Shaping a nanobody interface against a DUF2187 family protein

A surface that mixes exposed hydrocarbon with charges of both signs poses a double problem: a binder must cover the nonpolar groups while replacing the water it strips from the polar ones. This site, on a DUF2187 family protein from Bacillaceae, set methionine and leucine among acidic and basic residues on strands, loops and a short helix. All structures and outcomes here came from computation, and no affinity was measured.

Target sequence: MRSEKRLLHNHSAVKIGDMIKWEREVIQQRQKENVTLTGEVIKINENSVIVRLLDPTLTKLLRIENDLTNVHHNRYSILTS

Starting nanobody: QVQLQESGGGLVQAGGSLRLTCALSERISSLSRLGWFRQPPGKEREFVASLRVSDGRTHYTDSVKGRFTISRDNAENTLYLQMNSLKTEDTAVYYCAAIRYPDDVSAPSITYWGQGTQVTVSS

Structure prediction before any mutation:
């Protein structure tokens, strides 16, 4: 799916309280690795959502100041029940 | 302070089942969300399943959906993870977690972790 289609789909489908997943690249033990992150949507913006990270021990690794972070609509998947 | 203790881990053959149990030191009704996470060998801890206390809504990571079930027993103060059709990729230390959201959404949540229980799935 093209990035623009993903943005439009996620913006129209996501709801406050949804769980989402997204990926970040990090360096661990001298190697680049992708880390999958999960969080709960607490606010929906035009181009992004504000999410509360479920595992707060990842904040330092990700350079997130607290357990809230902003995720663009083209960068996440909505988890289903 | 909420204390959590996992049990029910062990060695199981692929295709088998295990039920993990998490005993909590506080009433489930005083918490906002319950969850299961796992840490595979040499990898970061990853999300497995969560349950929102207020309405019972559940979510699963894609790799376990249809095979794992998160549930609770409010009277016994217990969280469960039923794991069916286990695969070698499910091998990990499994952690239960309890989350308390603050009334002020701008403040951070408080997350409490158990010590973990090892699940090993052999081929």
């Amino acid at each position: 799916m093209r990035s623009e289609k993903r943005l439009l789909h996620n913006h129209s489908a996501v709801k406050i309280g949804d769980m989402i997943k997204w990926e970040r690249e990090v360096i661990q033990q001298r190697q680049k690795e992708n880390v999958t992150l999960t969080g709960e949507v607490i606010k929906i913006n035009e181009n992004s959502v504000i999410v509360r990270l479920l595992d707060p021990t990842l904040t330092k690794l990700l350079r997130i100041e607290n357990d809230l972070t902003n995720v663009h609509h083209n960068r996440y998947s909505i988890l289903t029940s | 302070q909420v204390q959590l203790q996992e049990s029910g881990g062990g060695l199981v053959q692929a295709g088998g089942s295990l039920r993990l149990t998490c005993a909590l030191s506080e009433r489930i009704s005083s918490l906002s969300r319950l969850g299961w996470f796992r840490q595979p060998p040499g990898k970061e801890r990853e999300f497995v399943a969560s349950l929102r206390v207020s309405d019972g809504r559940t979510h699963y990571t894609d790799s376990v959906k249809g095979r794992f079930t998160i549930s609770r027993d409010n009277a016994e103060n217990t969280l469960y993870l039923q794991m069916n059709s286990l695969k070698t990729e499910d091998t990990a230390v499994y952690y239960c977690a309890a989350i308390r959201y603050p009334d002020d959404v701008s403040a951070p949540s408080i997350t409490y972790w158990g010590q973990g229980t090892q699940v090993t799935v052999s081929s």

Residues are numbered sequentially along each chain, rather than by an antibody scheme. In the starting model, the binder's framework residues F37 and F47 lay against target L54. Binder R33 and R52 formed salt bridges with target E40, and the CDR3 loop ran past target R52 and D67. At each step a script mutated the nanobody, and the result was compared with the incumbent, the best design so far.

1. R52→K in CDR2, with I99→L and P108→G in CDR3, left the ranking about the same. Lysine preserved the salt bridge to target E40, and L99 packed on target L54, which isoleucine had only grazed. Two CDR3 hydrogen bonds, to target R52 and D67, disappeared, so gains and losses may have cancelled. The starting design remained the incumbent.

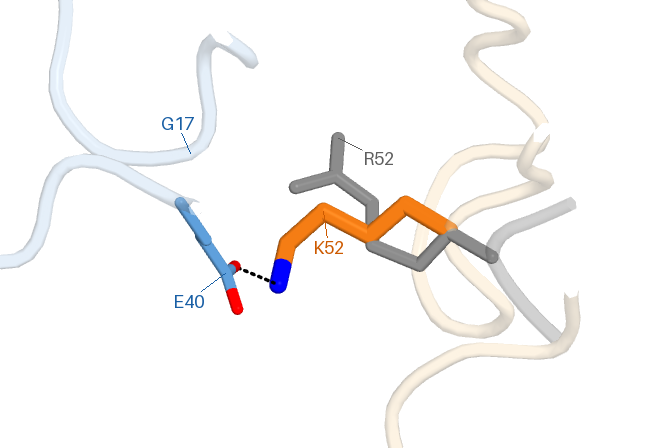
R52→K near target G17 and E40, with the old side chain gray, the new one orange and target residues blue. Dashes in these pictures mark polar contacts in a single prediction; the text follows the consensus of the predictions, so the two can differ.

2. R100→N in CDR3 made no appreciable difference and was set aside. Neither residue held a steady contact with the target, which suggested that this positive charge contributed little.

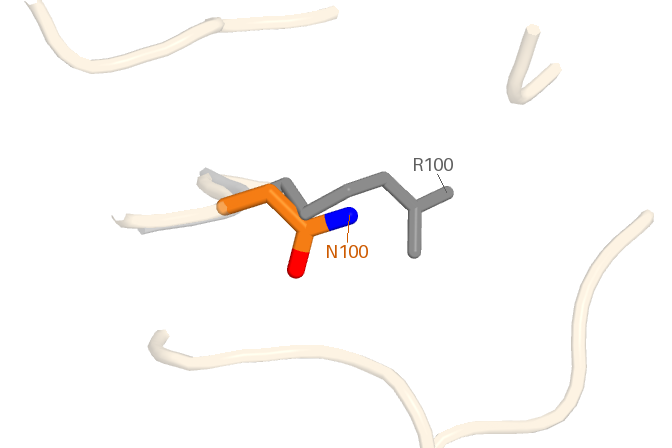
R100→N, with no target residue close enough to be drawn.

3. With H59→Y in CDR2 and P102→Q and S109→D in CDR3, the design ranked far lower and had no reliable docking position. H59 had packed on target M19 and L79, and S109 had hydrogen-bonded to target D67. Placing an aspartate beside that acid could have caused repulsion, but the three effects could not be separated.

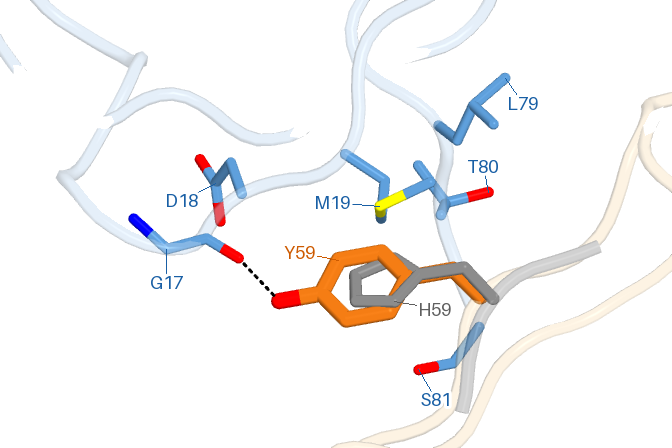
H59→Y near target M19 and L79.

4. T58→S and H59→W in CDR2, together with T111→F in CDR3, ranked level with the incumbent and were not retained. W59 covered target M19 and L79 as histidine had, while F111 extended threonine's contact with target P56 to L54 and D67. Possibly offsetting this, backbone hydrogen bonds to target S81 and R52 were lost.

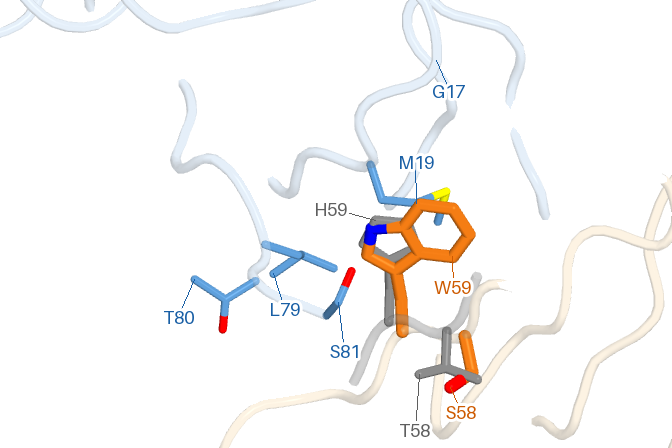
H59→W and T58→S near target M19, L79 and S81.

5. I99→W strengthened the modelled interaction and gave a new incumbent. Where isoleucine had scarcely reached target L54, tryptophan packed against it and hydrogen-bonded to its backbone. An indole offers both a broad nonpolar face and an NH donor. That combination probably mattered, since leucine had supplied packing alone in step 1 without a net gain, albeit alongside other mutations.

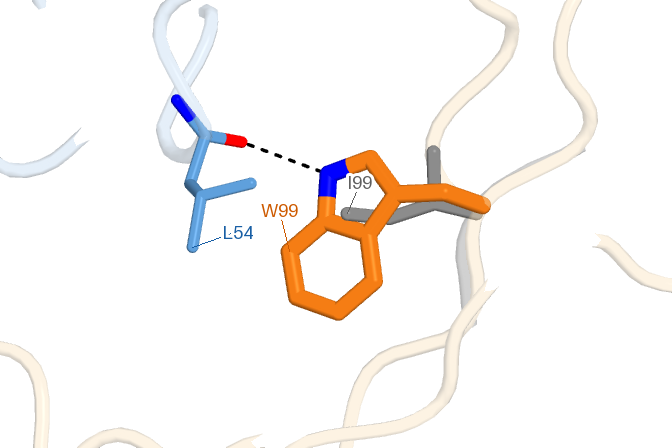
I99→W beside target L54.

6. S29→D in CDR1, with W99→R and I110→L in CDR3, neither raised nor lowered the rank appreciably. Positions 29 and 110 made no steady contacts. R99 gave up packing on target L54 but hydrogen-bonded to the L53 and L54 backbone, lay against P56 and formed a salt bridge with D67. Another long hydrogen-bond donor could apparently serve here, although W99 stayed.

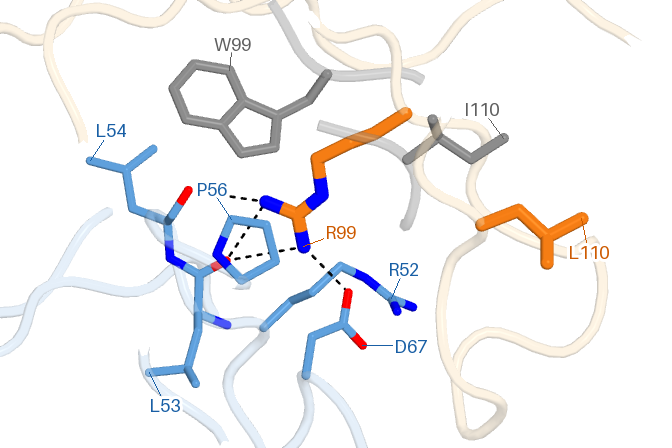
W99→R and I110→L near target R52, L53, L54, P56 and D67.

7. The combination of R33→S in CDR1, R52→F and T111→V made the modelled interaction much weaker, leaving the complex without a trustworthy arrangement. Both arginines had paired with target E40, and T111 had rested on target P56. Removing both of the glutamate's positive partners at once was a plausible cause, though no mutation was isolated.

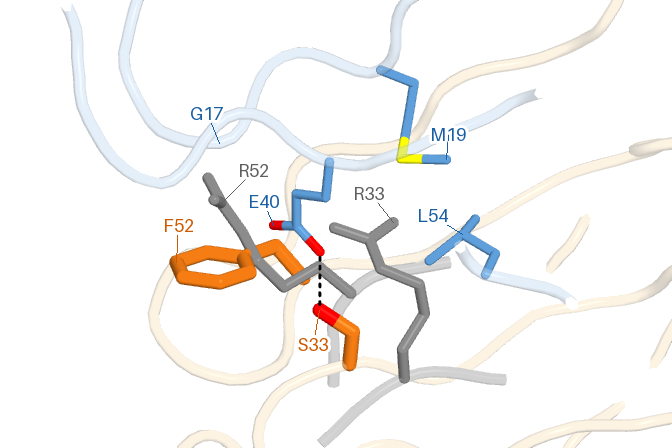
R52→F and R33→S near target G17, M19, E40 and L54.

8. H59→W, made alone, ranked higher and was carried forward with W99. Histidine in the incumbent packed only on target M19, whereas the larger indole reached L79 as well. Fuller burial of this nonpolar patch was the likely benefit. In step 4, the accompanying mutations or the absence of W99 may have hidden it.

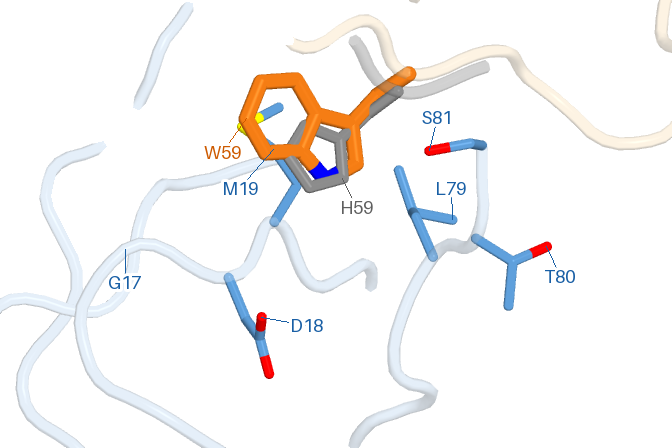
H59→W beside target M19 and L79.

9. After R33→Y, the design fell far below the incumbent, and no binding mode could be assigned with confidence. Arginine had formed a salt bridge with target E40 and packed on target L54. Either the lost charge or the poor fit of a rigid ring could have been responsible, and this mutation did not distinguish them.

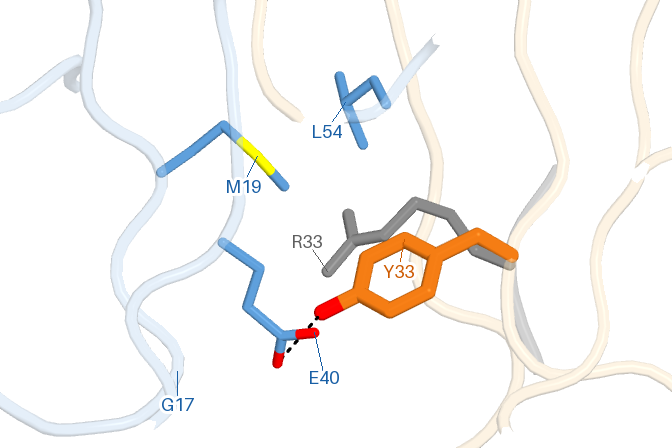
R33→Y near target E40 and L54.

10. Y101→I, P102→R and A107→K, all in CDR3, left the standing essentially unchanged and were not adopted. Isoleucine lost tyrosine's hydrogen bond to target E40 and its packing on target R52, while R102 found no steady partner. K107 kept a backbone hydrogen bond to target R52, a contact that needs no particular side chain. A new backbone pairing between binder Y60 and target T80 may have compensated for the losses.

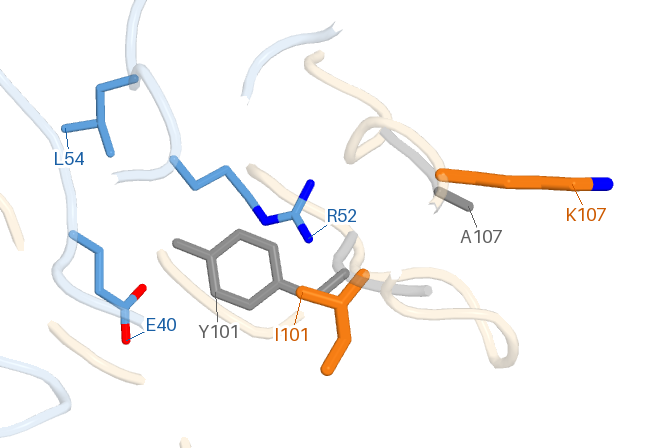
A107→K and Y101→I near target E40, R52 and L54.

11. R100→N, Y101→I and P102→R together made the modelled interaction stronger, and all three entered the incumbent. I101 again lost the tyrosine's contacts, and N100 only brushed target R52. This time, however, R102 packed on target R52 and L68 and formed a salt bridge with D67, far more than proline had done. Binder Y60 also paired with target T80.

Arginine suited this spot because its chain can cover hydrocarbon while its tip meets an acid. Yet the same residue had been idle in step 10, when the loop carried R100 and K107. The gain therefore belonged to the combination, perhaps through a change in how the loop sat.

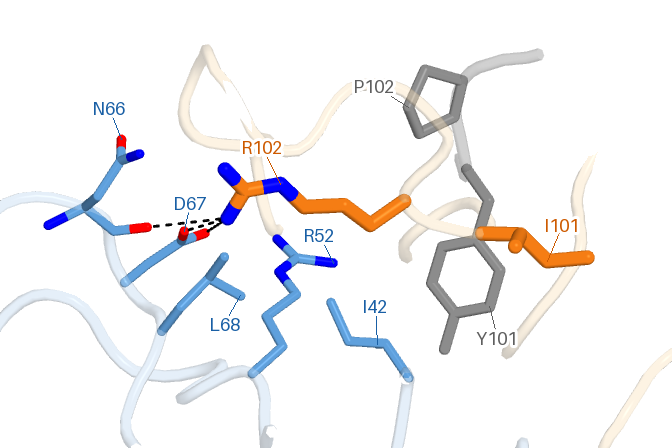
P102→R and Y101→I near target R52, D67 and L68, with the old binder laid onto the new pose.

12. I110→K in CDR3 produced an equivalent ranking, so I110 stayed. Isoleucine had made only glancing contact with target R52, and lysine made no steady contact at all. The side chain seemed peripheral to the interface.

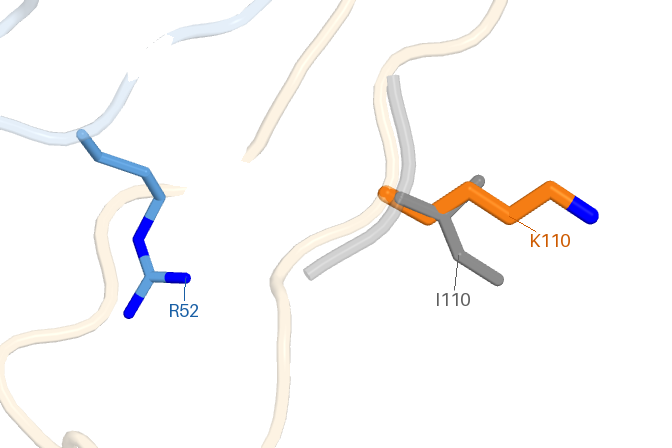
I110→K near target R52.

13. W99→Y, P108→I and I110→V weakened the modelled interaction sharply. In the incumbent, W99 now hydrogen-bonded to target E40 while packing on L54, and tyrosine preserved only the packing. Positions 108 and 110 lost their marginal contacts. The missing hydrogen bond may have contributed, as may the removal of a proline that restrained the loop.

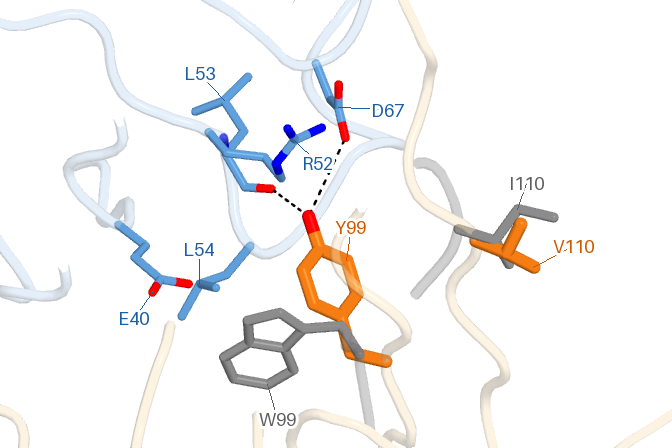
W99→Y and I110→V near target E40, R52, L54 and D67.

14. A design carrying R52→F, W99→P and N100→Y ranked much lower. F52 packed on target G17, replacing arginine's faint contact with target I16, and Y100 found no steady partner. P99 still touched target L54 but could not donate a hydrogen bond to E40. Although the mutations were confounded, this again suggested that packing alone was insufficient at position 99.

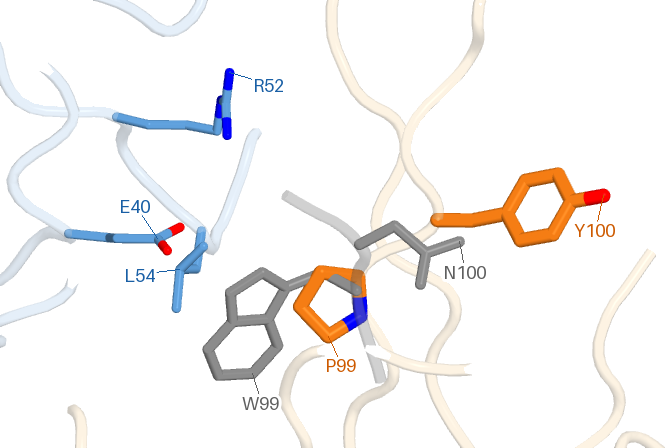
W99→P and N100→Y near target E40, R52 and L54.

15. V105→Y, I110→V and T111→M in CDR3 brought a steep drop in rank. Y105 extended valine's contact with target L68 to I42, K43 and I50, while V110 had no stable contact. T111 had by now formed hydrogen bonds to target R52 and the L54 backbone, which methionine exchanged for packing on L54. The added nonpolar surface may not have repaid those lost bonds.

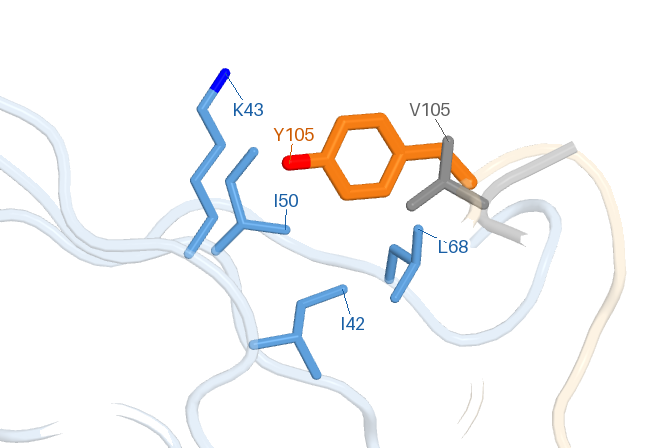
V105→Y beside target I42, K43, I50 and L68.

16. R33→S alone left the modelled interaction about as strong as before, and R33 was kept. The salt bridge to target E40 vanished, while binder N100 gained a backbone hydrogen bond to target R52. The charge was thus dispensable in this design, perhaps because W99 also engaged E40. Ring bulk became a likelier explanation for step 9, although the incumbent had changed since then.

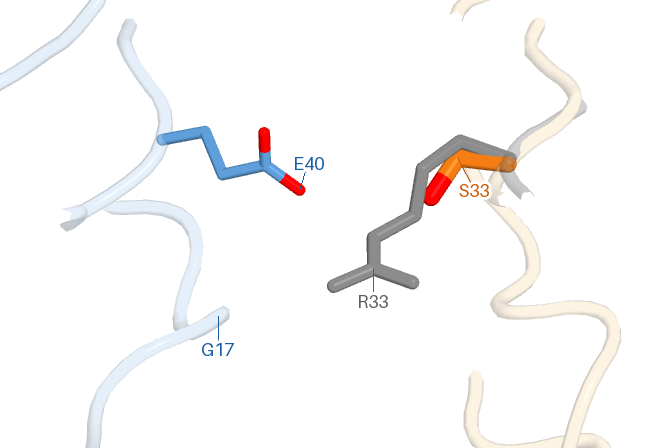
R33→S near target G17 and E40.

17. With T111→Y as the only mutation, the modelled interaction became far weaker. Tyrosine hydrogen-bonded to the backbone of target L53 and L54 and packed on L54 and P56, but lost threonine's bond to target R52. The bonds from binder W99 to target E40 and from binder Y60 to target T80 also disappeared. The ring probably disturbed the fit. Phenylalanine had been tolerated in step 4, but before T111 acquired its polar role.

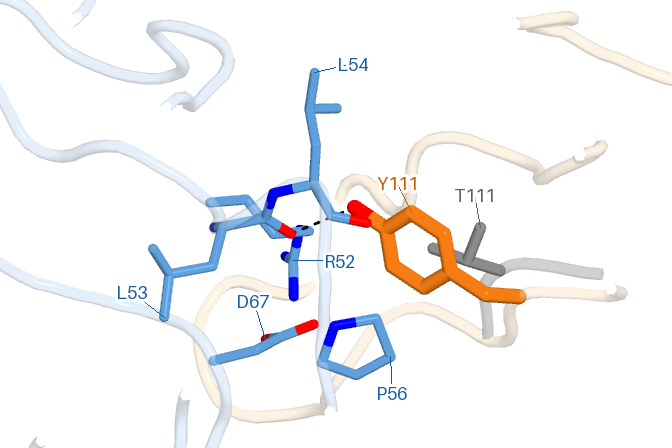
T111→Y near target R52, L53, L54 and P56.

18. S50→G and T58→L in CDR2, combined with R102→A, ranked well below the incumbent. Positions 50 and 58 had only skimmed the target, near M19 and T80 respectively. Alanine, by contrast, lost the salt bridge to target D67 and the packing on target R52 and L68. This made R102→A the leading suspect, though glycine might also have loosened CDR2.

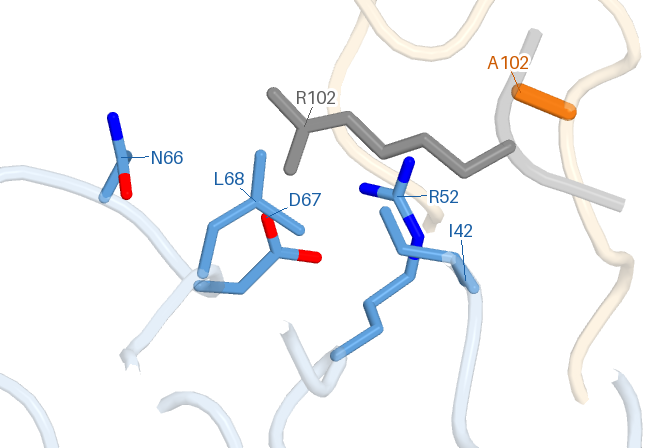
R102→A near target R52, D67 and L68.

19. A107→N, P108→R and T111→W in CDR3 greatly weakened the modelled interaction. N107 gained a backbone hydrogen bond to target R52, and R108 bonded to the backbone of target E65 and packed on N66 and D67. W111 covered target L54, D55 and P56 but lost both of threonine's hydrogen bonds, and binder Y60 again parted from target T80. The resemblance to step 17 pointed to bulk at position 111, without proving it.

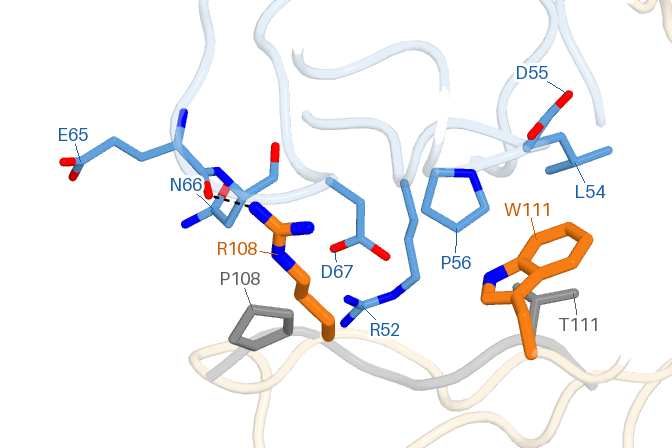
T111→W and P108→R near target R52, L54, P56, E65 and D67.

The best design was the incumbent from step 11, carrying H59→W, I99→W, R100→N, Y101→I and P102→R. It ranked far higher than the starting nanobody, and its interface was predicted with confidence.

Final nanobody: QVQLQESGGGLVQAGGSLRLTCALSERISSLSRLGWFRQPPGKEREFVASLRVSDGRTWYTDSVKGRFTISRDNAENTLYLQMNSLKTEDTAVYYCAAWNIRDDVSAPSITYWGQGTQVTVSS

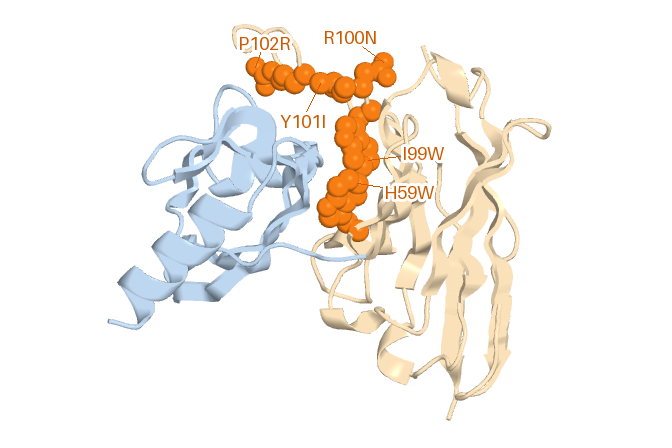
The final complex, with the target pale blue, the binder pale orange and side chains that differ from the start shown as orange spheres.

The predictions favored side chains that combined packing with a well-placed polar group. Binder position 59 was best served by tryptophan, covering target M19 and L79 and hydrogen-bonding to D18. Position 99 favored a large hydrogen-bond donor beside target L54: tryptophan, or possibly arginine. Position 102 favored arginine, within a loop that let it reach target D67 and L68, and position 111 a small, polar threonine bonded to target R52 and the L54 backbone.

The framework supported these contacts, although it was never varied. Binder F37, F47 and W113 covered target L54, M19 and P56 respectively, while binder R45 and D62 paired with target D55 and K21.

The predictions argued against tyrosine at binder position 33 and bulky residues at 111 once the threonine's hydrogen bonds had formed. Less certainly, they disfavored phenylalanine at 52, aspartate at 109, truncating R102 and replacing W99 with residues that only packed. Extra contact was no guarantee of a higher rank when it came at the expense of existing hydrogen bonds.